# Reshaping a helical minibinder against ribosomal protein uS7B

Our starting design is an 85-residue, three-helix minibinder that rests its first and third helices against small ribosomal subunit protein uS7B from Aquifex aeolicus. Every structure here is modelled, and every effect on binding comes from a calculation rather than an experiment.

The target: MPRKGPVPPREIPPDPKYGDVLVQKLINKVMKDGKKSVAEWIVYTALEEAAKEVNMHPVELLHKVIEKLKPEWEVRPRRVGGATYQVPIEVPERRQISLAIKWLVQAARERPRGRGQYTMIERLKAELLDALNERGGAYKKKEETHRMAHANMVFSHFRW

The starting binder: MSEEEREQIKKELKEILESYARFILWQARKHERKGYLDLAAQLYELYAQSMYMLAYANMEGLEEYIPKMIAELNRILDEYYSLEQ

In silico complex, binder last:
């Protein structure tokens, strides 16, 4: 019996507390060594504390943060006829979300330890609030990705 | 190189030029929405030039200039990044 071709990507089950797919994707990205309950505790606590600070629902907060972190364009090298071109391309929605979550978690992990940023809860909370305000390591990474795609939009004389 | 290979290269170069054109238009609209009207006007002019490049790329005998068109667009884009810092 032949194997089916590639299975189309499907959405993962939503998180058990809020029923939200983005919350579950964040939990999965935070998770280490299969320790799901630890990752859930980290994510829920960070989201709920950050959301309280800005008077939002935790799911609303995460969705707004992801919207600010999603890249719309990126640069990819493309080889044509022995030459390599730096080509701006639109980022598909699924990849936009994946990158935003990746950068959020990576930036939280890379925050300096100390003064209220010892735990992953504290670092993730700080990064969420920074991203909401268009600051922090994840937002900087998103802007760098757009800057690479933005490259050289300089007013100049162009004649044919 | 075969004629088939040459035609494929032309097709891919046109696709790259189209990608640059769409990106320039997205930039122009973005800056216009933010109220940066002088920059948006410059970007709309650059978009118009990219559309002339695409028109020339479709003309017989002019498609060989596509790499030069892409290089010029890339040069202009690189200058913009330098100024935004």
């Amino acid at each position: 019996m032949p194997r089916k071709g590639p299975v189309p990507p499907r959405e993962i089950p939503p998180d058990p507390k809020y029923g939200d797919v983005l919350v579950q994707k964040l939990i999965n990205k935070v998770m280490k060594d299969g320790k799901k309950s630890v990752a859930e505790w980290i994510v829920y606590t960070a989201l709920e504390e950050a959301a309280k600070e800005v008077n939002m629902h935790p799911v609303e907060l995460l969705h707004k943060v992801i919207e600010k972190l999603k890249p719309e364009w990126e640069v990819r090298p493309r080889r044509v006829g022995g030459a390599t071109y730096q080509v701006p391309i639109e980022v598909p929605e699924r990849r936009q979300i994946s990158l935003a979550i990746k950068w959020l978690v990576q930036a939280a992990r890379e925050r300096p330890r100390g003064r209220g940023q010892y735990t992953m809860i504290e670092r993730l909370k700080a990064e969420l609030l920074d991203a909401l305000n268009e600051r922090g390591g994840a937002y900087k990474k998103k802007e760098e990705t757009h800057r690479m795609a933005h490259a050289n939009m300089v007013f100049s004389h162009f004649r044919w | 190189m075969s004629e088939e290979e040459r035609e494929q290269i032309k097709k891919e170069l046109k696709e790259i030029l189209e990608s640059y054109a769409r990106f320039i238009l997205w930039q122009a609209r973005k800056h216009e929405r933010k109220g940066y009207l002088d920059l948006a006007a410059q970007l709309y002019e650059l978009y118009a030039q990219s559309m002339y490049m695409l028109a020339y790329a479709n003309m017989e005998g002019l498609e060989e200039y596509i790499p030069k068109m892409i290089a010029e667009l890339n040069r202009i884009l690189d200058e913009y990044y330098s100024l935004e810092q």

Let's walk along helix 1. Binder residues I9, E12, L13 and I16 cover a target patch made of R78, V80, G81, Y85 and V87. Binder Y20 hydrogen-bonds to the backbone of target Q86, and binder F23 nestles among target W73, P88, A149, H150 and M153. Binder W26 lies against target W73 and H146 and hydrogen-bonds to target E72. Salt bridges join binder E15 to target R78, and binder R22 to target E90.

On helix 3, I70 meets target Y85, L77 and Y80 meet target M153, and Y81 meets target R147.

Each trial mutates the baseline, our best design so far. Residues belong to the binder unless I call them the target's.

## Trial 1: Q42W + R75Y + Y80M

Q42W + R75Y + Y80M leaves computed binding about the same, so the baseline stands. On helix 3, the new Y75 ring finds target F155, while M80 gives up target M153. W42, on helix 2, makes no lasting contact, and the binder repositions. The gain and loss may simply cancel.

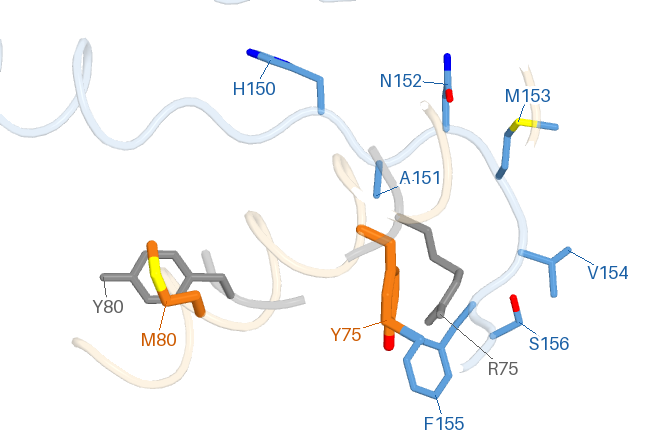
R75Y + Y80M beside target M153 and F155, with old side chains gray, new ones orange and target residues blue. Only one of the repeated predictions is pictured each time, with dashes for its possible hydrogen bonds; the text counts only contacts that most of the models share.

## Trial 2: L13I + W26H + Q49F

The predicted effect of L13I + W26H + Q49F is negative, and we drop it. The binder can no longer be placed reliably, so we have only the old contacts. Histidine may be too small to replace W26 across target E72, W73 and H146, and isoleucine's branching may fit target V80 and Y85 poorly. Q49, on helix 2, only grazes the target, but we cannot rule it out.

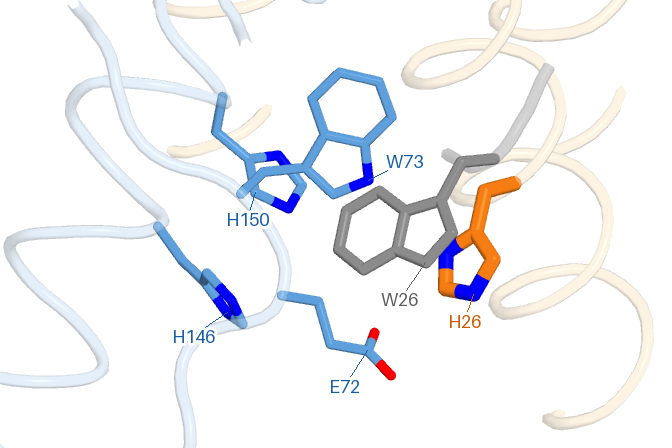
W26H, overlaid on the baseline pose, near target E72, W73 and H146.

## Trial 3: I16V + F23Y + M51Q

With I16V + F23Y + M51Q, computed binding goes up, giving us a new baseline. Y23 keeps its ring against target W73 and P88, reaches target M148, and hydrogen-bonds to the backbone of target H146, while leaving target A149, H150 and M153. The shorter V16 releases target R78 but holds target Y85 and V87. Q51, on helix 2, stays out of contact.

The binder also settles differently, bringing Y20 against target V87 and M148, and I66 against target Y85. The added hydroxyl is a tempting explanation, but this trial doesn't isolate it.

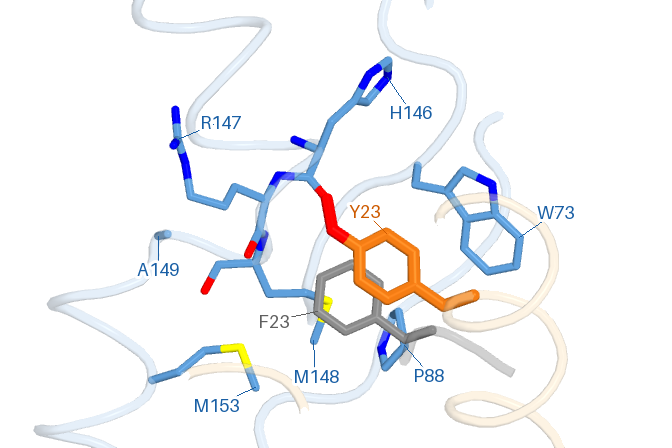
F23Y among target W73, P88, H146 and M148.

## Trial 4: I66L + D78N + Y81F

I66L + D78N + Y81F scores far below the baseline and is discarded. These helix 3 mutations look mild: they rearrange a branch, remove a charge and delete a hydroxyl. In the baseline, I66 meets target Y85, D78 brushes target H150, and Y81 leans on target R147. The variant has no trustworthy bound arrangement, so we can't trace the damage.

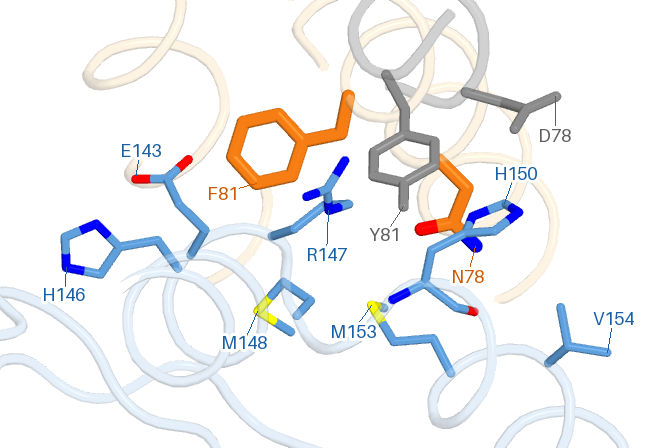
D78N + Y81F, overlaid on the baseline pose, near target R147 and H150.

## Trial 5: G61E

G61E has a positive predicted effect and joins the baseline. Neither side chain at this helix 3 position holds a contact with the target. Elsewhere, E15 now lies against target R78, and Y20 loses target V87. Glycine is flexible and forms helices poorly, so glutamate may help indirectly by steadying the fold.

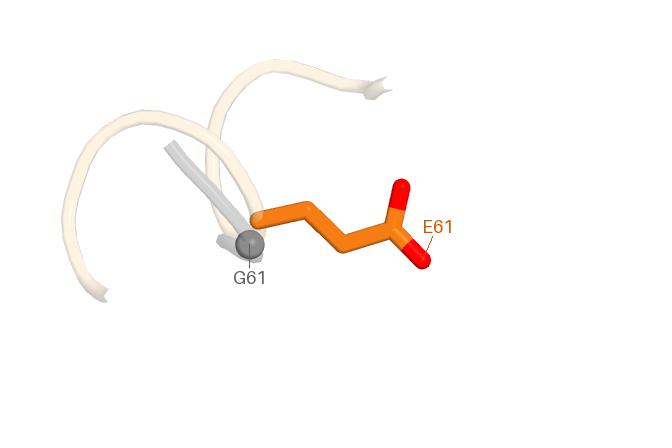
G61E, with no target residue near enough to draw.

## Trial 6: Y20W + I70T + A71T

Y20W + I70T + A71T scores level with the baseline, which we keep. Tryptophan preserves the hydrogen bond to the backbone of target Q86, still covers target P88, and adds target A149, so it seems able to do tyrosine's job. The threonines make little or no contact. D78 gains a salt bridge to target R147, while R22 loses its own to target E90.

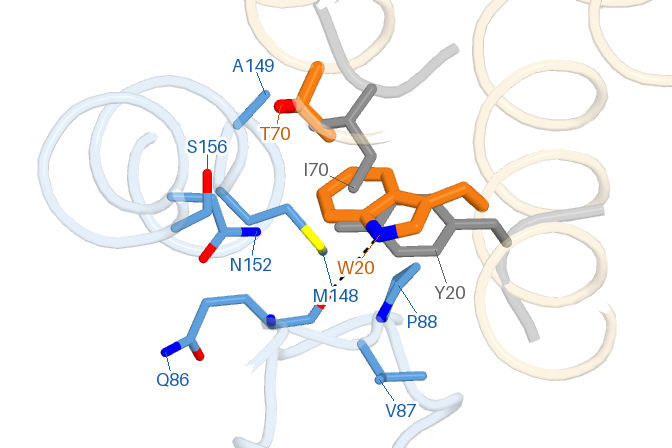
Y20W + I70T near target Q86, P88 and A149.

## Trial 7: I9Y + E15R + I70E

Computed binding goes down sharply with I9Y + E15R + I70E, and none is kept. Y9 adds target V80 to its contact with target G81, and E70 only skims the surface. The likelier culprit is R15, which puts a positive charge beside target R78, turning attraction into repulsion. The bridge from R22 to target E90 also disappears.

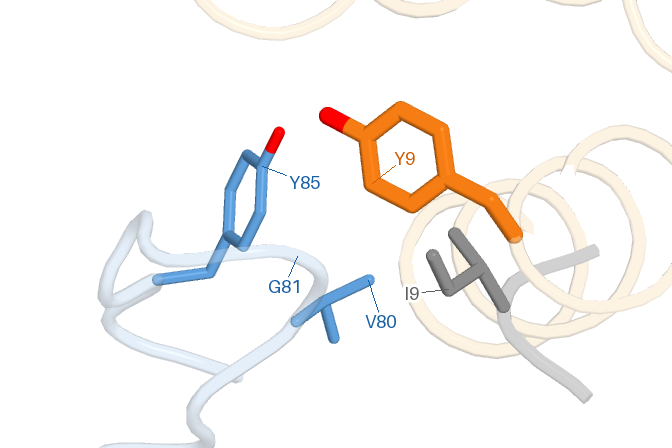
I9Y beside target V80, G81 and Y85.

## Trial 8: E63Q

The predicted effect of E63Q is neutral, so the baseline is unchanged. This removes a charge from helix 3 while preserving shape, and neither side chain consistently reaches the target.

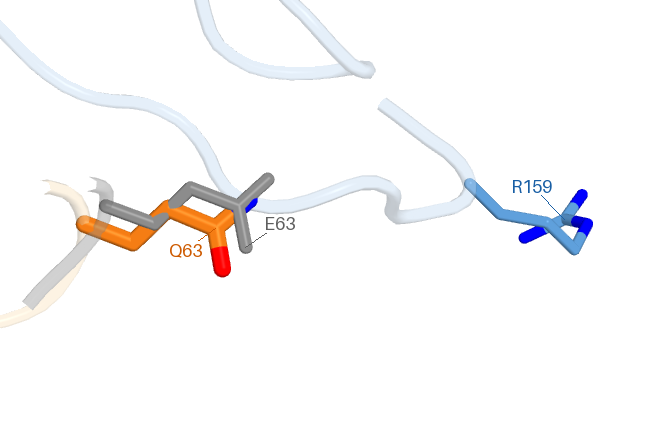
E63Q shown with target R159.

## Trial 9: V16I + Y23F + N74V

V16I + Y23F + N74V makes little difference to computed binding and isn't adopted. I16 extends to target R78 and V80, while F23 loses the hydrogen bond to target H146. Position 74, on helix 3, stays in glancing contact. Notice that this reverses two mutations from trial 3 without apparent cost, though N74V could mask one.

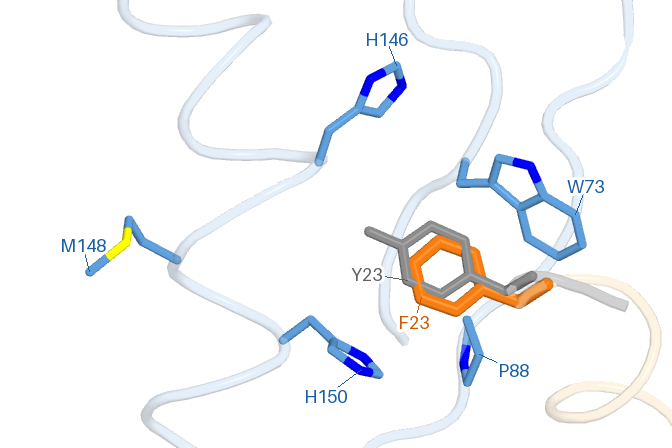
Y23F near target W73, P88 and H146.

## Trial 10: E12S + Y20M + P67A

E12S + Y20M + P67A scores on a par with the baseline, so we move on without it. S12 still meets target V80, and position 67 remains off the interface. M20 rests on target P88 and M148 but loses the hydrogen bond to target Q86. New salt bridges, from K30 to target E143 and from K34 to target E134, may compensate.

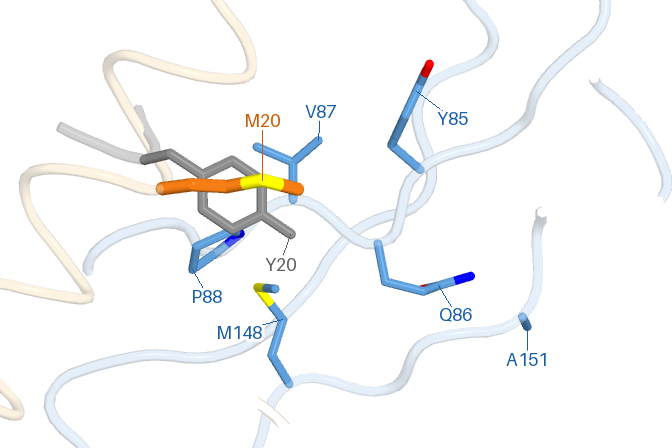
Y20M beside target Q86, P88 and M148.

## Trial 11: L13Q + R22Q + Y81K

For L13Q + R22Q + Y81K, the predicted effect is negative, and the baseline holds. Polar Q13 scarcely reaches target V80 and leaves target Y85, a hydrophobic surface suited to leucine. Q22 cannot form the salt bridge to target E90, and K81 loses the contact tyrosine makes with target R147. Any of these losses could outweigh I70's new contact with target Y85.

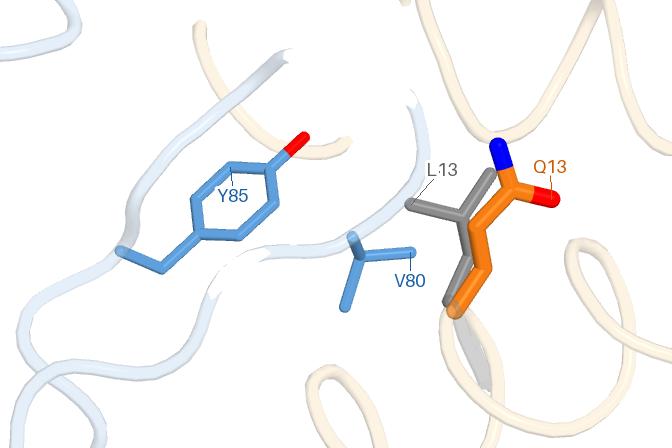
L13Q beside target V80 and Y85.

## Trial 12: E15F

Computed binding holds steady with E15F, and we keep glutamate. Phenylalanine gives up the salt bridge but still lies against target R78, as aromatic rings often do with arginine. I9 loses target G81. So the bridge appears replaceable, which suggests that any harm from E15R comes from repulsion.

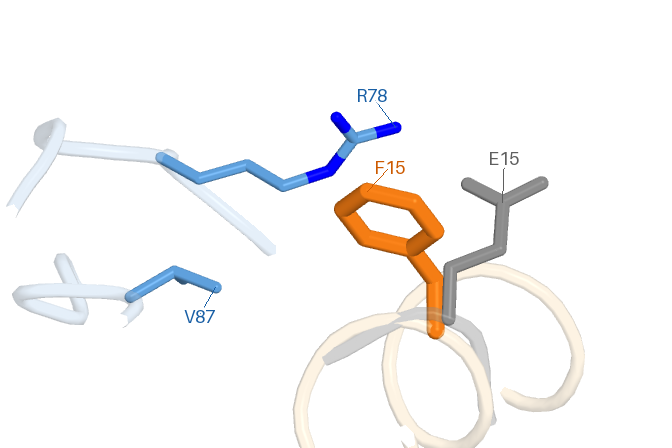
E15F beside target R78 and V87.

## Trial 13: V16A

V16A is neutral in its predicted effect, and valine stays. Alanine is too short to cover target Y85 and only brushes target R78 and V87. Meanwhile Y20 picks up target V87, and D78 bridges to target R147, perhaps making up the difference.

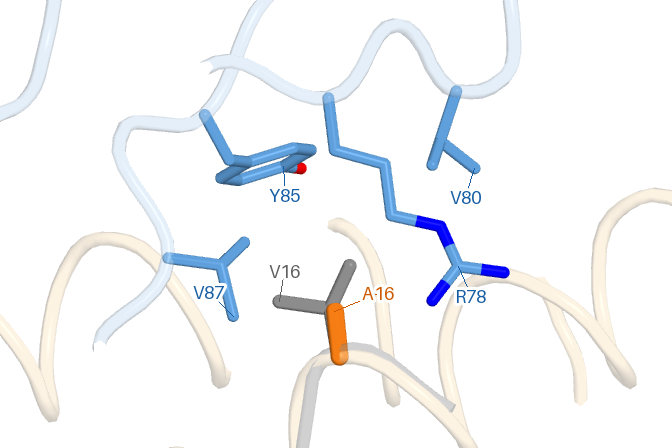
V16A facing target R78, V80, Y85 and V87.

## Trial 14: R22H

R22H scores about even with the baseline and isn't carried forward. Histidine loses the salt bridge to target E90 and merely grazes target W73. Either that bridge matters little, or the one that appears between D78 and target R147 offsets it.

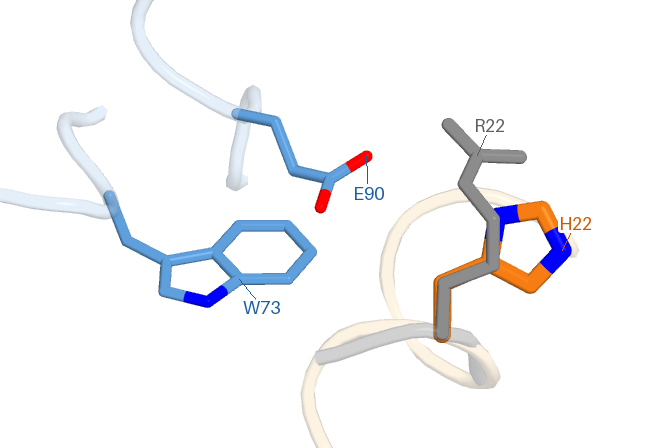
R22H beside target W73 and E90.

## Trial 15: Y23F

Y23F alone leaves computed binding essentially unchanged, so tyrosine remains. The ring still sits against target W73 and P88, without the hydrogen bond to target H146. This is a clean test of the hydroxyl, and on this baseline it seems to add little.

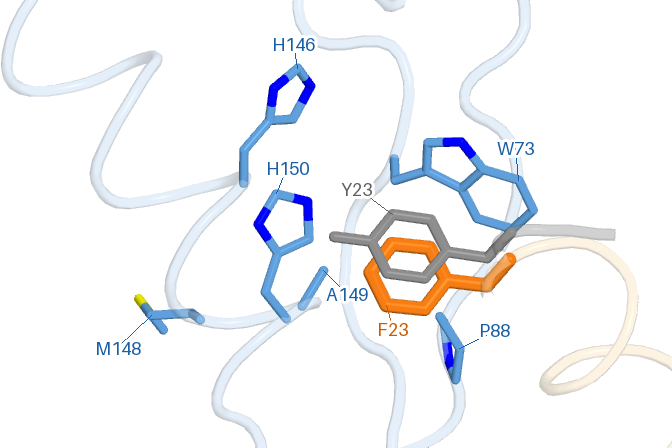
Y23F among target W73, P88, H146 and M148.

## Trial 16: E12L + S19F + W26V

E12L + S19F + W26V has a strongly negative predicted effect, and we set it aside. No dependable placement emerges, so we reason from the baseline. There, little S19 hydrogen-bonds to the backbone of target P88, where phenylalanine might collide. Valine lacks W26's broad ring and cannot make its hydrogen bond to target E72. The change at position 12, beside target V80, may also contribute.

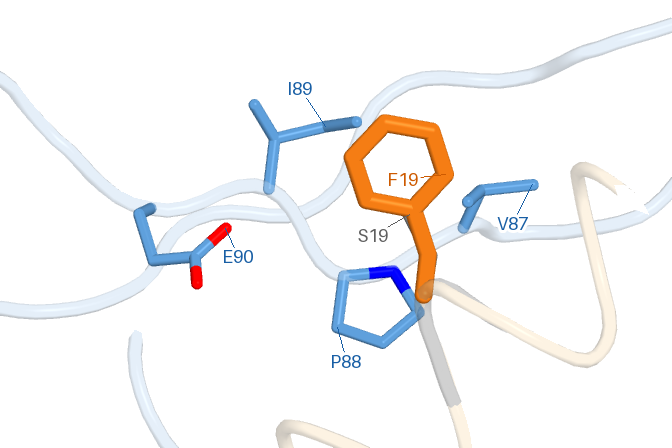
S19F, overlaid on the baseline pose, beside target V87, P88, I89 and E90.

## Trial 17: H31V + E63Q + N74Y

H31V + E63Q + N74Y scores above the baseline and replaces it. Where N74 only skims target A149, H150 and N152, the larger Y74 rests against target A151. Q63 lightly touches target G81, and position 31, on helix 1, stays out of contact. Since E63Q alone is neutral, the new ring is a plausible cause, though it is never tested by itself.

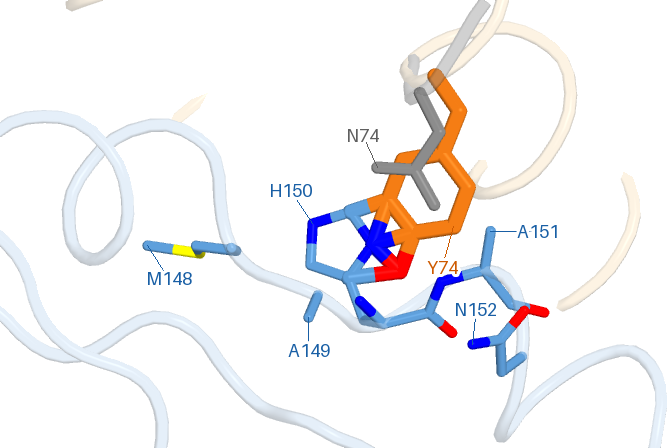
N74Y near target A149, H150, A151 and N152.

## The final design: I16V + F23Y + H31V + M51Q + G61E + E63Q + N74Y

Our best design carries the mutations of trials 3, 5 and 17, and its computed binding is far above that of the start.

The final binder: MSEEEREQIKKELKEVLESYARYILWQARKVERKGYLDLAAQLYELYAQSQYMLAYANMEELQEYIPKMIAELYRILDEYYSLEQ

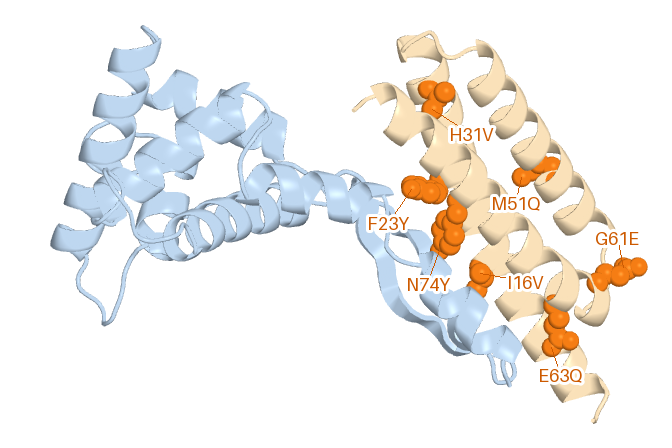
The whole final complex, with the target pale blue, the binder pale orange and the mutated side chains as orange spheres.

So what does this target want? In the confidently modelled final interface, helix 1 makes most of the contacts. The predictions favor hydrophobic cover for target V80, Y85 and V87, with leucine at 13 and some freedom of size at 16. They favor an aromatic ring at 23 against target W73 and P88, and tryptophan at 26 against target E72, W73 and H146. Position 20, over target Q86 and P88, appears to accept tyrosine, tryptophan or methionine.

E15 and R22 complement target R78 and E90, although either salt bridge can be given up singly. On helix 3, the favored design has I66 on target Y85, tyrosines at 74 and 81 on target A151 and R147, and glutamate in place of glycine at 61, the only gain traced to a single mutation.

The warnings are less certain, because they all come from combined mutations. The predictions argue against a positive charge facing target R78, a polar residue at 13, a bulky one at 19, a smaller one at 26, and altering positions 66, 78 and 81 together.